Side-chain changes in a minibinder against a Flavobacteriales methyltransferase

The starting design is a 72-residue minibinder with two strands, a helix and long acidic stretches, and modelling finds no reliable placement for it on its target, a SAM-dependent methyltransferase from Flavobacteriales. All structures and binding outcomes here come from computed models of the complex, not from measurement.

The target, possibly one domain of the enzyme: MNKTLLNIEIQNFIQKNINSDTSDLLLKGIPFETIDSKLIIEQIEAKKRCQKKLPTWFQAENIYYPNKLNIEQTSSETTAKYKANLITGDSLIDLTGGFGVDAYFFSKRIKQVTHCEINLELSEIVNHNIKILNTTNIKCLNESGIEVLKHADKPFDWIYIDPSRRDDSKQKFFYSQIVSPT

The starting design: DDDDDDKAIIVVPTKGSPNQYQVIFIFNNDDDDDDDDDDDDDDIEELEKLVKLVIKIYDDLVERAEKKKRKK

A model of the two together, with the target as the first chain:
């Protein structure tokens, strides 16, 4: 995570140029010598990708955006809200945390959410962004969710897995609805 | 094509029994699921293996937590 991108002048430039042609911006030269212009272009393009899918992040100031794959693999806010409305409780662990969109909406229903992400940079991005979004009940761990679960001291009310974030290529869809037997 | 087609598994024990689980699958029923059945079977098998692993780990966690509770 390159914290120079969070400087107010760079953030203002990103916002001003959200609808600009990024190839043209790069050709004209980006006026910040403290950082590689490619990183600024990547943030502009990533923020634009989030405009419809993640309006809460898009509209917030000082969000740090992840790479294209992370944005493509994450739930939309609509889907994340739907999943969050199915549950309530004291604790949830997200074994495959990703960009933390699901964890954010779970945190409005669950007292404590644990977000597990093995990629250090993505875990740092999520930890920063949840602070920007005024969320205090998400614990970000840069660890394998399976390993966190193996070594936990207490059970969780909910265990959340998004298997698409564990596979790199298979976009197969199937439907199953299972109600727990009593 | 970059929309909300995430798969999700939510596993929780119900109160009253440690071997009861609530599993919620949330998947998109896109029309593209007419592909080869063999591919679908492989994805389902991997998902089942993951769910079984998580359940095994969780059962161990619950048992460890209950043993600590009895010792106190």

The first variant changes three binder loop residues, none with a dependable contact: D to L at position 4, D to K at position 5 and D to R at position 35. The prediction hardly moves, and the starting design stays. The binder still has no settled position, so trimming its negative charge here seems insufficient to give it one.

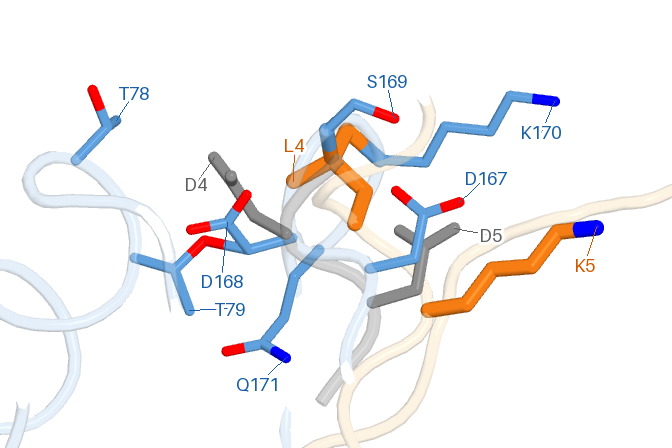
D to L at position 4 and D to K at position 5 near target T79 and D167 to Q171, with old side chains gray, new ones orange and target residues blue. Dashes in these pictures mark polar contacts in a single prediction; the text follows the consensus of the predictions, so the two can differ.

The next variant changes Y to H at position 58, in the helix, where the tyrosine has no reliable partner. It comes out ahead in the prediction and becomes the best design so far. The binder now has a defined position, with H58 resting against target P155 and I159 and hydrogen bonding to the backbone of F156. Histidine probably suits this spot because its compact ring offers both a packing surface and a nitrogen within reach of the target backbone.

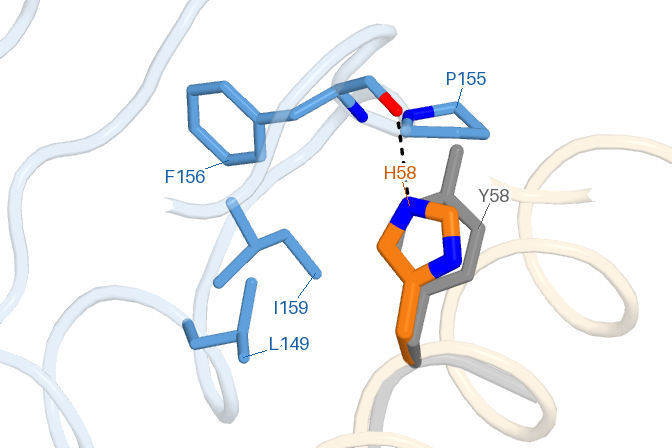
Y to H at position 58, with target L149, P155, F156 and I159.

On that design, a variant combines Q to M at position 20, V to S at position 23 and R to W at position 64. Binder Q20 and V23 have no consistent contacts, while R64 hydrogen bonds to the backbone of target K150 and A152. Predicted binding is far weaker, and the changes are dropped. The binder loses its defined position. Tryptophan cannot match arginine's spread of hydrogen bond donors, and serine may weaken the second strand, but their effects cannot be separated.

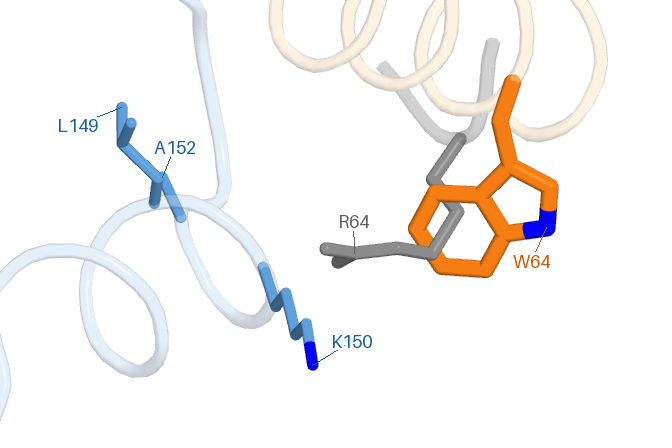
R to W at position 64, with target L149, K150 and A152.

Two helix changes follow, V to Y at position 54 and V to I at position 62. Binder V54 sits against target L95, I159 and I161, and V62 against P155. The pair falls far behind in the prediction, so both valines stay. No reliable complex forms, plausibly because tyrosine is too large and polar for the hydrophobic patch around position 54, though the isoleucine may contribute.

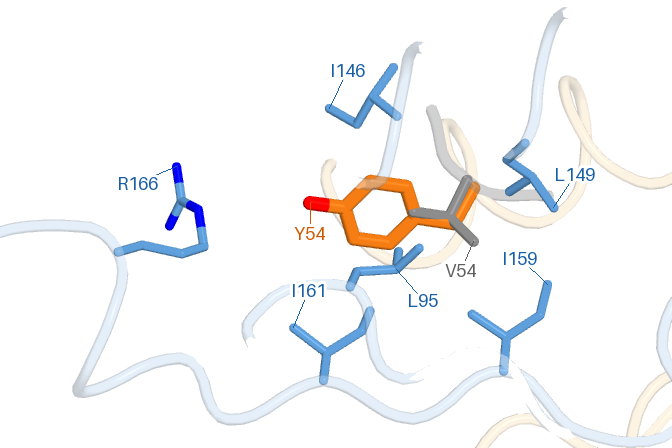
V to Y at position 54, with target L95, I146, L149, I159 and I161.

Another variant makes K to I at position 7 and V to T at position 12. Binder K7 grazes target D162 and P163, and V12 lies against W158. This design is predicted to bind much more tightly, and both changes are carried forward. T12 keeps the W158 contact and adds a hydrogen bond to the backbone of target D157, while I7 only brushes I161, D162 and P163. Elsewhere, the backbone of binder D2 bonds to target K53, H58 gains packing against target F156, and L50 leaves target I161. Threonine's hydroxyl on a valine-like shape is an appealing explanation, although neither change is tested alone.

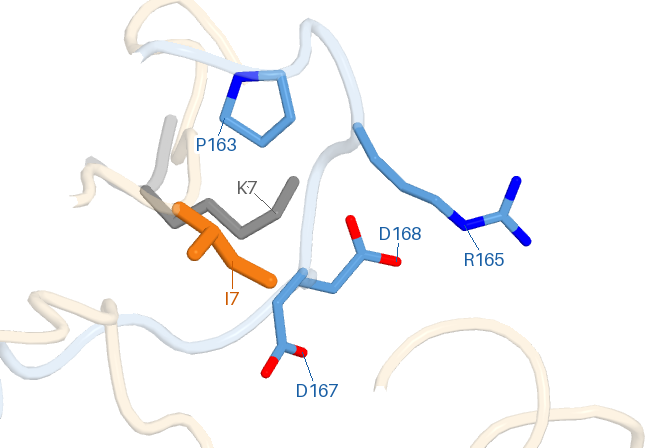
K to I at position 7, with target P163, R165, D167 and D168.

Next come I to P at position 7 and R to Q at position 64, replacing the light contact with target I161 to P163 and the side chain that bonds to K150 and A152. The variant comes out far behind in the prediction and is set aside. P7 skims target D162 to S164, and Q64 holds no lasting contact. Binder L50 regains target I161, while D2 loses its bond. Glutamine may be too short to reach the backbone that arginine binds, and proline could also distort the approach to the first strand.

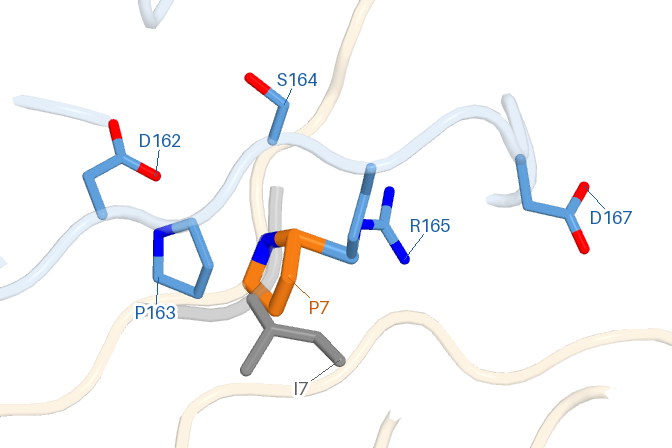
I to P at position 7, with target D162, P163 and S164.

A single change, I to H at position 7, again replaces the isoleucine that brushes target I161 to P163. Predicted binding is about the same, and I7 stays. Histidine lightly touches those residues and R166, while binder D4 gains packing and a hydrogen bond with target S76 and D2 loses its bond. Position 7 appears peripheral, with no strict need for a hydrophobic side chain.

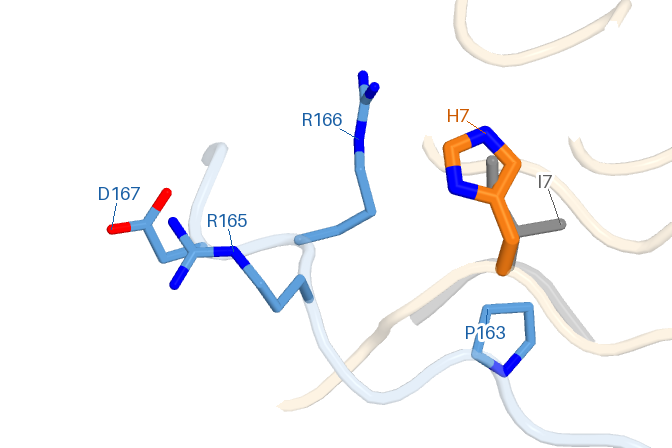
I to H at position 7, with target P163, R165, R166 and D167.

In the first strand, a variant makes I to M at position 9 and V to T at position 11, whose backbones pair with target I161 and I159 respectively. It is predicted to bind far more weakly and is not kept. The binder sits differently, and neither new residue keeps a stable contact. Since the lost bonds belong to the backbone, the side chains probably act indirectly, with branched hydrophobic residues holding the strand in place for pairing.

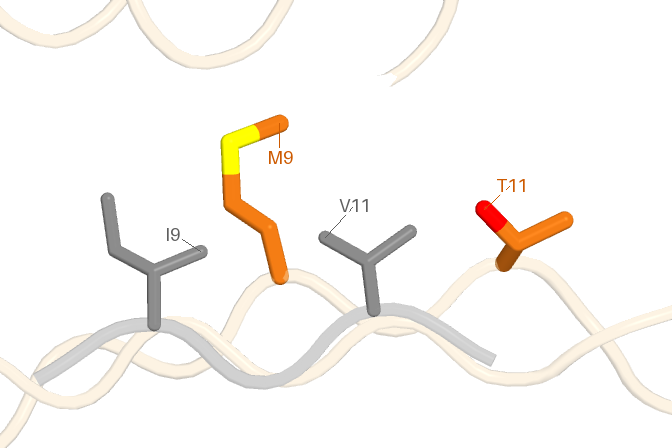
I to M at position 9 and V to T at position 11, with the old binder overlaid on the new placement and no target residue near enough to draw.

The following variant makes V to I at position 11, F to L at position 27 and V to E at position 62. Binder V11 pairs with target I159, F27 pairs with F173 and leans on Y175, and V62 touches P155. The prediction puts it ahead, making it the best design so far. All those contacts persist, and L27 adds packing against target F173. Binder D4 bonds to target S76 and L50 returns to I161, while D2 loses its bond. Leucine may fit the aromatic pair more closely, but the gain belongs to the three changes together.

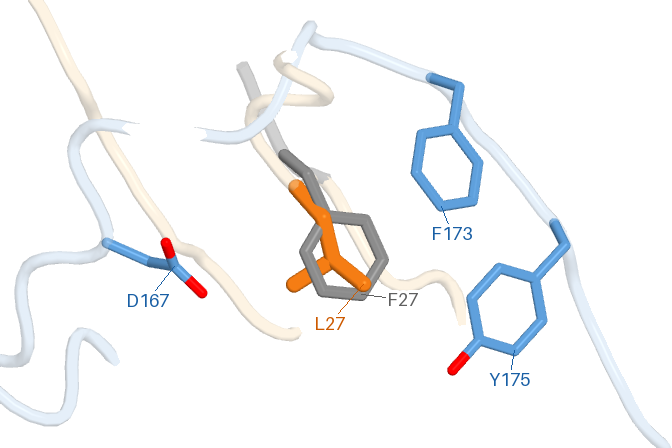
F to L at position 27, with target D167, F173 and Y175.

From there, a variant combines I to T at position 7, I to Y at position 10 and R to F at position 64. Binder I7 grazes target I161 to P163, I10 nestles among I87, W158 and Y160, and R64 bonds to K150 and A152. Binding is predicted to be much weaker, and none is retained. The model can no longer place the binder reliably. Crowding by tyrosine and loss of arginine's hydrogen bonds are both plausible causes.

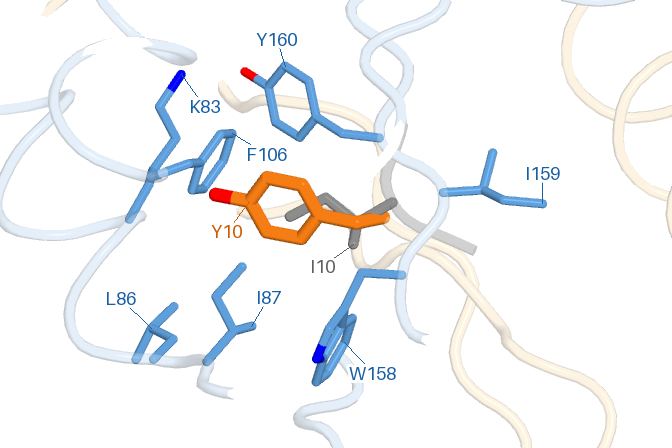
I to Y at position 10, with target I87, W158 and Y160 among its neighbours.

Then come F to L at position 25, L to A at position 50 and L to W at position 61. Binder F25 pairs with target Y175 and lies against it and Q177, L50 touches I161, and L61 covers A152, K154 and P155. This set lands far behind in the prediction and is discarded. With no dependable complex, the cause is uncertain: the two smaller residues may give up packing, while tryptophan may crowd the target loop.

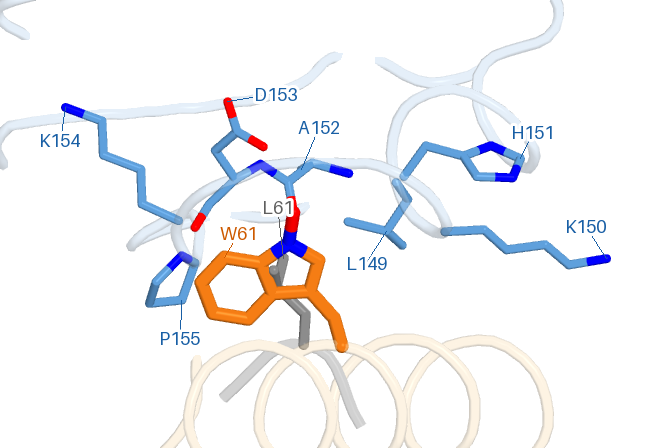
L to W at position 61, with target L149 to P155.

Another variant makes I to L at position 11, T to R at position 12 and Y to L at position 21. Binder I11 and Y21 pair with target I159 and V179, while T12 bonds to D157 and touches W158. It is predicted to bind much more weakly, so the earlier residues stay. L11 still pairs with target I159 and now packs against it, but R12 keeps only the W158 contact and L21 has no steady partner. Binder P13 and I24 gain packing with target D157 and W158, and D4 loses its bond. The added packing apparently fails to make up for the lost hydrogen bonds.

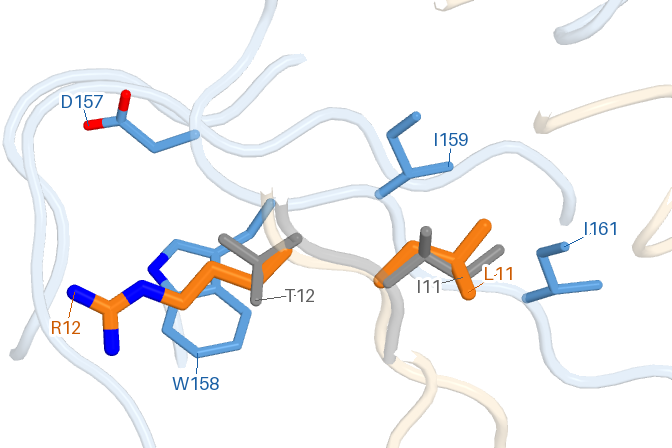
I to L at position 11 and T to R at position 12, with target D157, W158, I159 and I161 and the old binder overlaid on the new placement.

The change of L to W at position 27 replaces a leucine that pairs with target F173 and touches both F173 and Y175. The two designs come out about level in the prediction, and leucine remains. Tryptophan retains only the packing against F173. Its broad ring may compensate, though the contacts alone do not explain the tie.

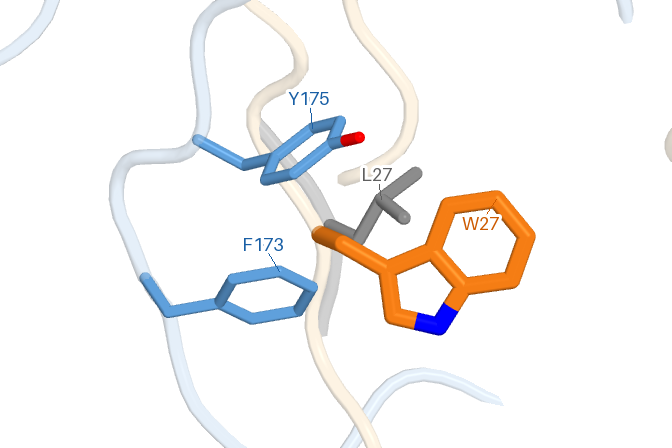
L to W at position 27, with target F173 and Y175.

In the helix, L to E at position 53 alters a residue with no consistent target contact. Predicted binding is essentially unchanged, and L53 stays. Glutamate finds no partner either, which suggests the position lies outside the interface. Binder D4 loses its bond to target S76, so that bond seems dispensable.

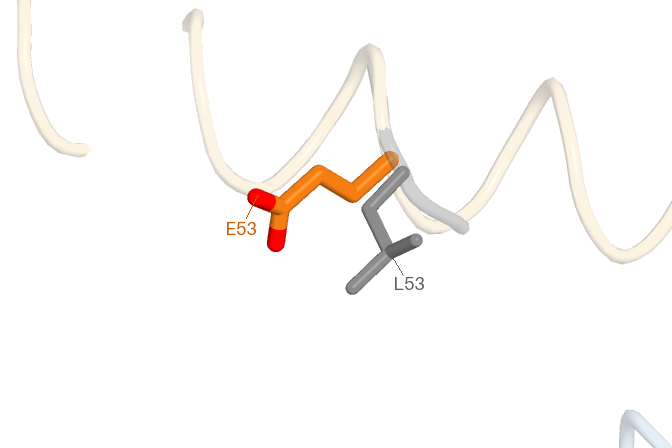
L to E at position 53, with no target residue near enough to draw.

A further variant pairs L to Y at position 27 with H to I at position 58. Binder L27 engages target F173 and Y175, while H58 lies against P155, F156 and I159 and bonds to the F156 backbone. The prediction places it far behind, and both changes are dropped. Y27 merely grazes target Q177, and I58 keeps only I159. Binder I26 gains target L86, but D4, L50 and V54 lose contacts with S76, I161 and I159 respectively. Because position 27 accommodates other aromatic rings, losing histidine is the likelier cause, though this is not isolated.

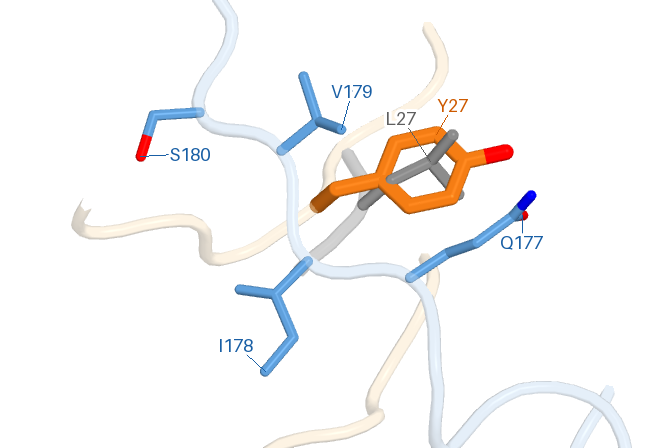
L to Y at position 27, with target Q177 to S180 and the old binder overlaid on the new placement.

The best design overall carries I7, I11, T12, L27, H58 and E62. It is predicted to bind far more tightly than the start, with a confidently modelled interface.

Its sequence: DDDDDDIAIIITPTKGSPNQYQVIFILNNDDDDDDDDDDDDDDIEELEKLVKLVIKIHDDLEERAEKKKRKK

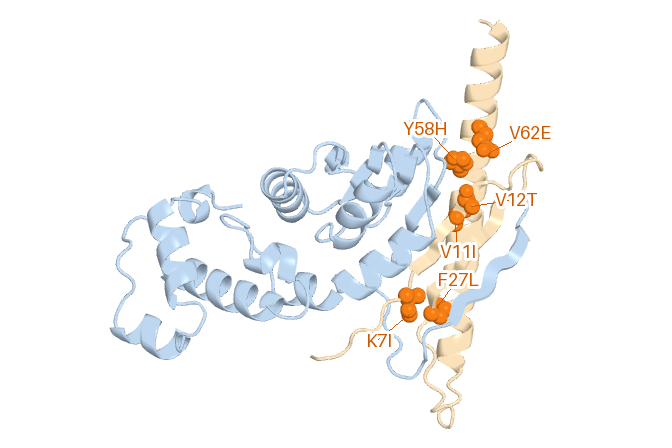
The whole final complex, with the target pale blue, the binder pale orange and side chains that differ from the start as orange spheres.

The predictions favor a binder that pairs its backbone with two target segments: binder positions 9 and 11 with target I161 and I159, and positions 21, 23, 25, 27 and 29 with the stretch from V179 back to Q171. Along the first strand they favor branched hydrophobic residues at 9 to 11 and threonine at 12, within reach of the target D157 backbone. On the second, the best design keeps aromatic residues at 21 and 25, and position 27 accepts leucine or tryptophan.

On the binder's helix, the favored pattern is aliphatic side chains at 50, 54, 57 and 61, histidine at 58 for the target F156 backbone, and arginine at 64 for the backbone of K150 and A152. Only the histidine's benefit is shown by a single change. Binder positions 7 and 53 allow some freedom. Judging from combined changes, the predictions argue against bulky aromatics at 10, 54 and 61, and against giving up the side-chain hydrogen bonds at 12, 58 and 64.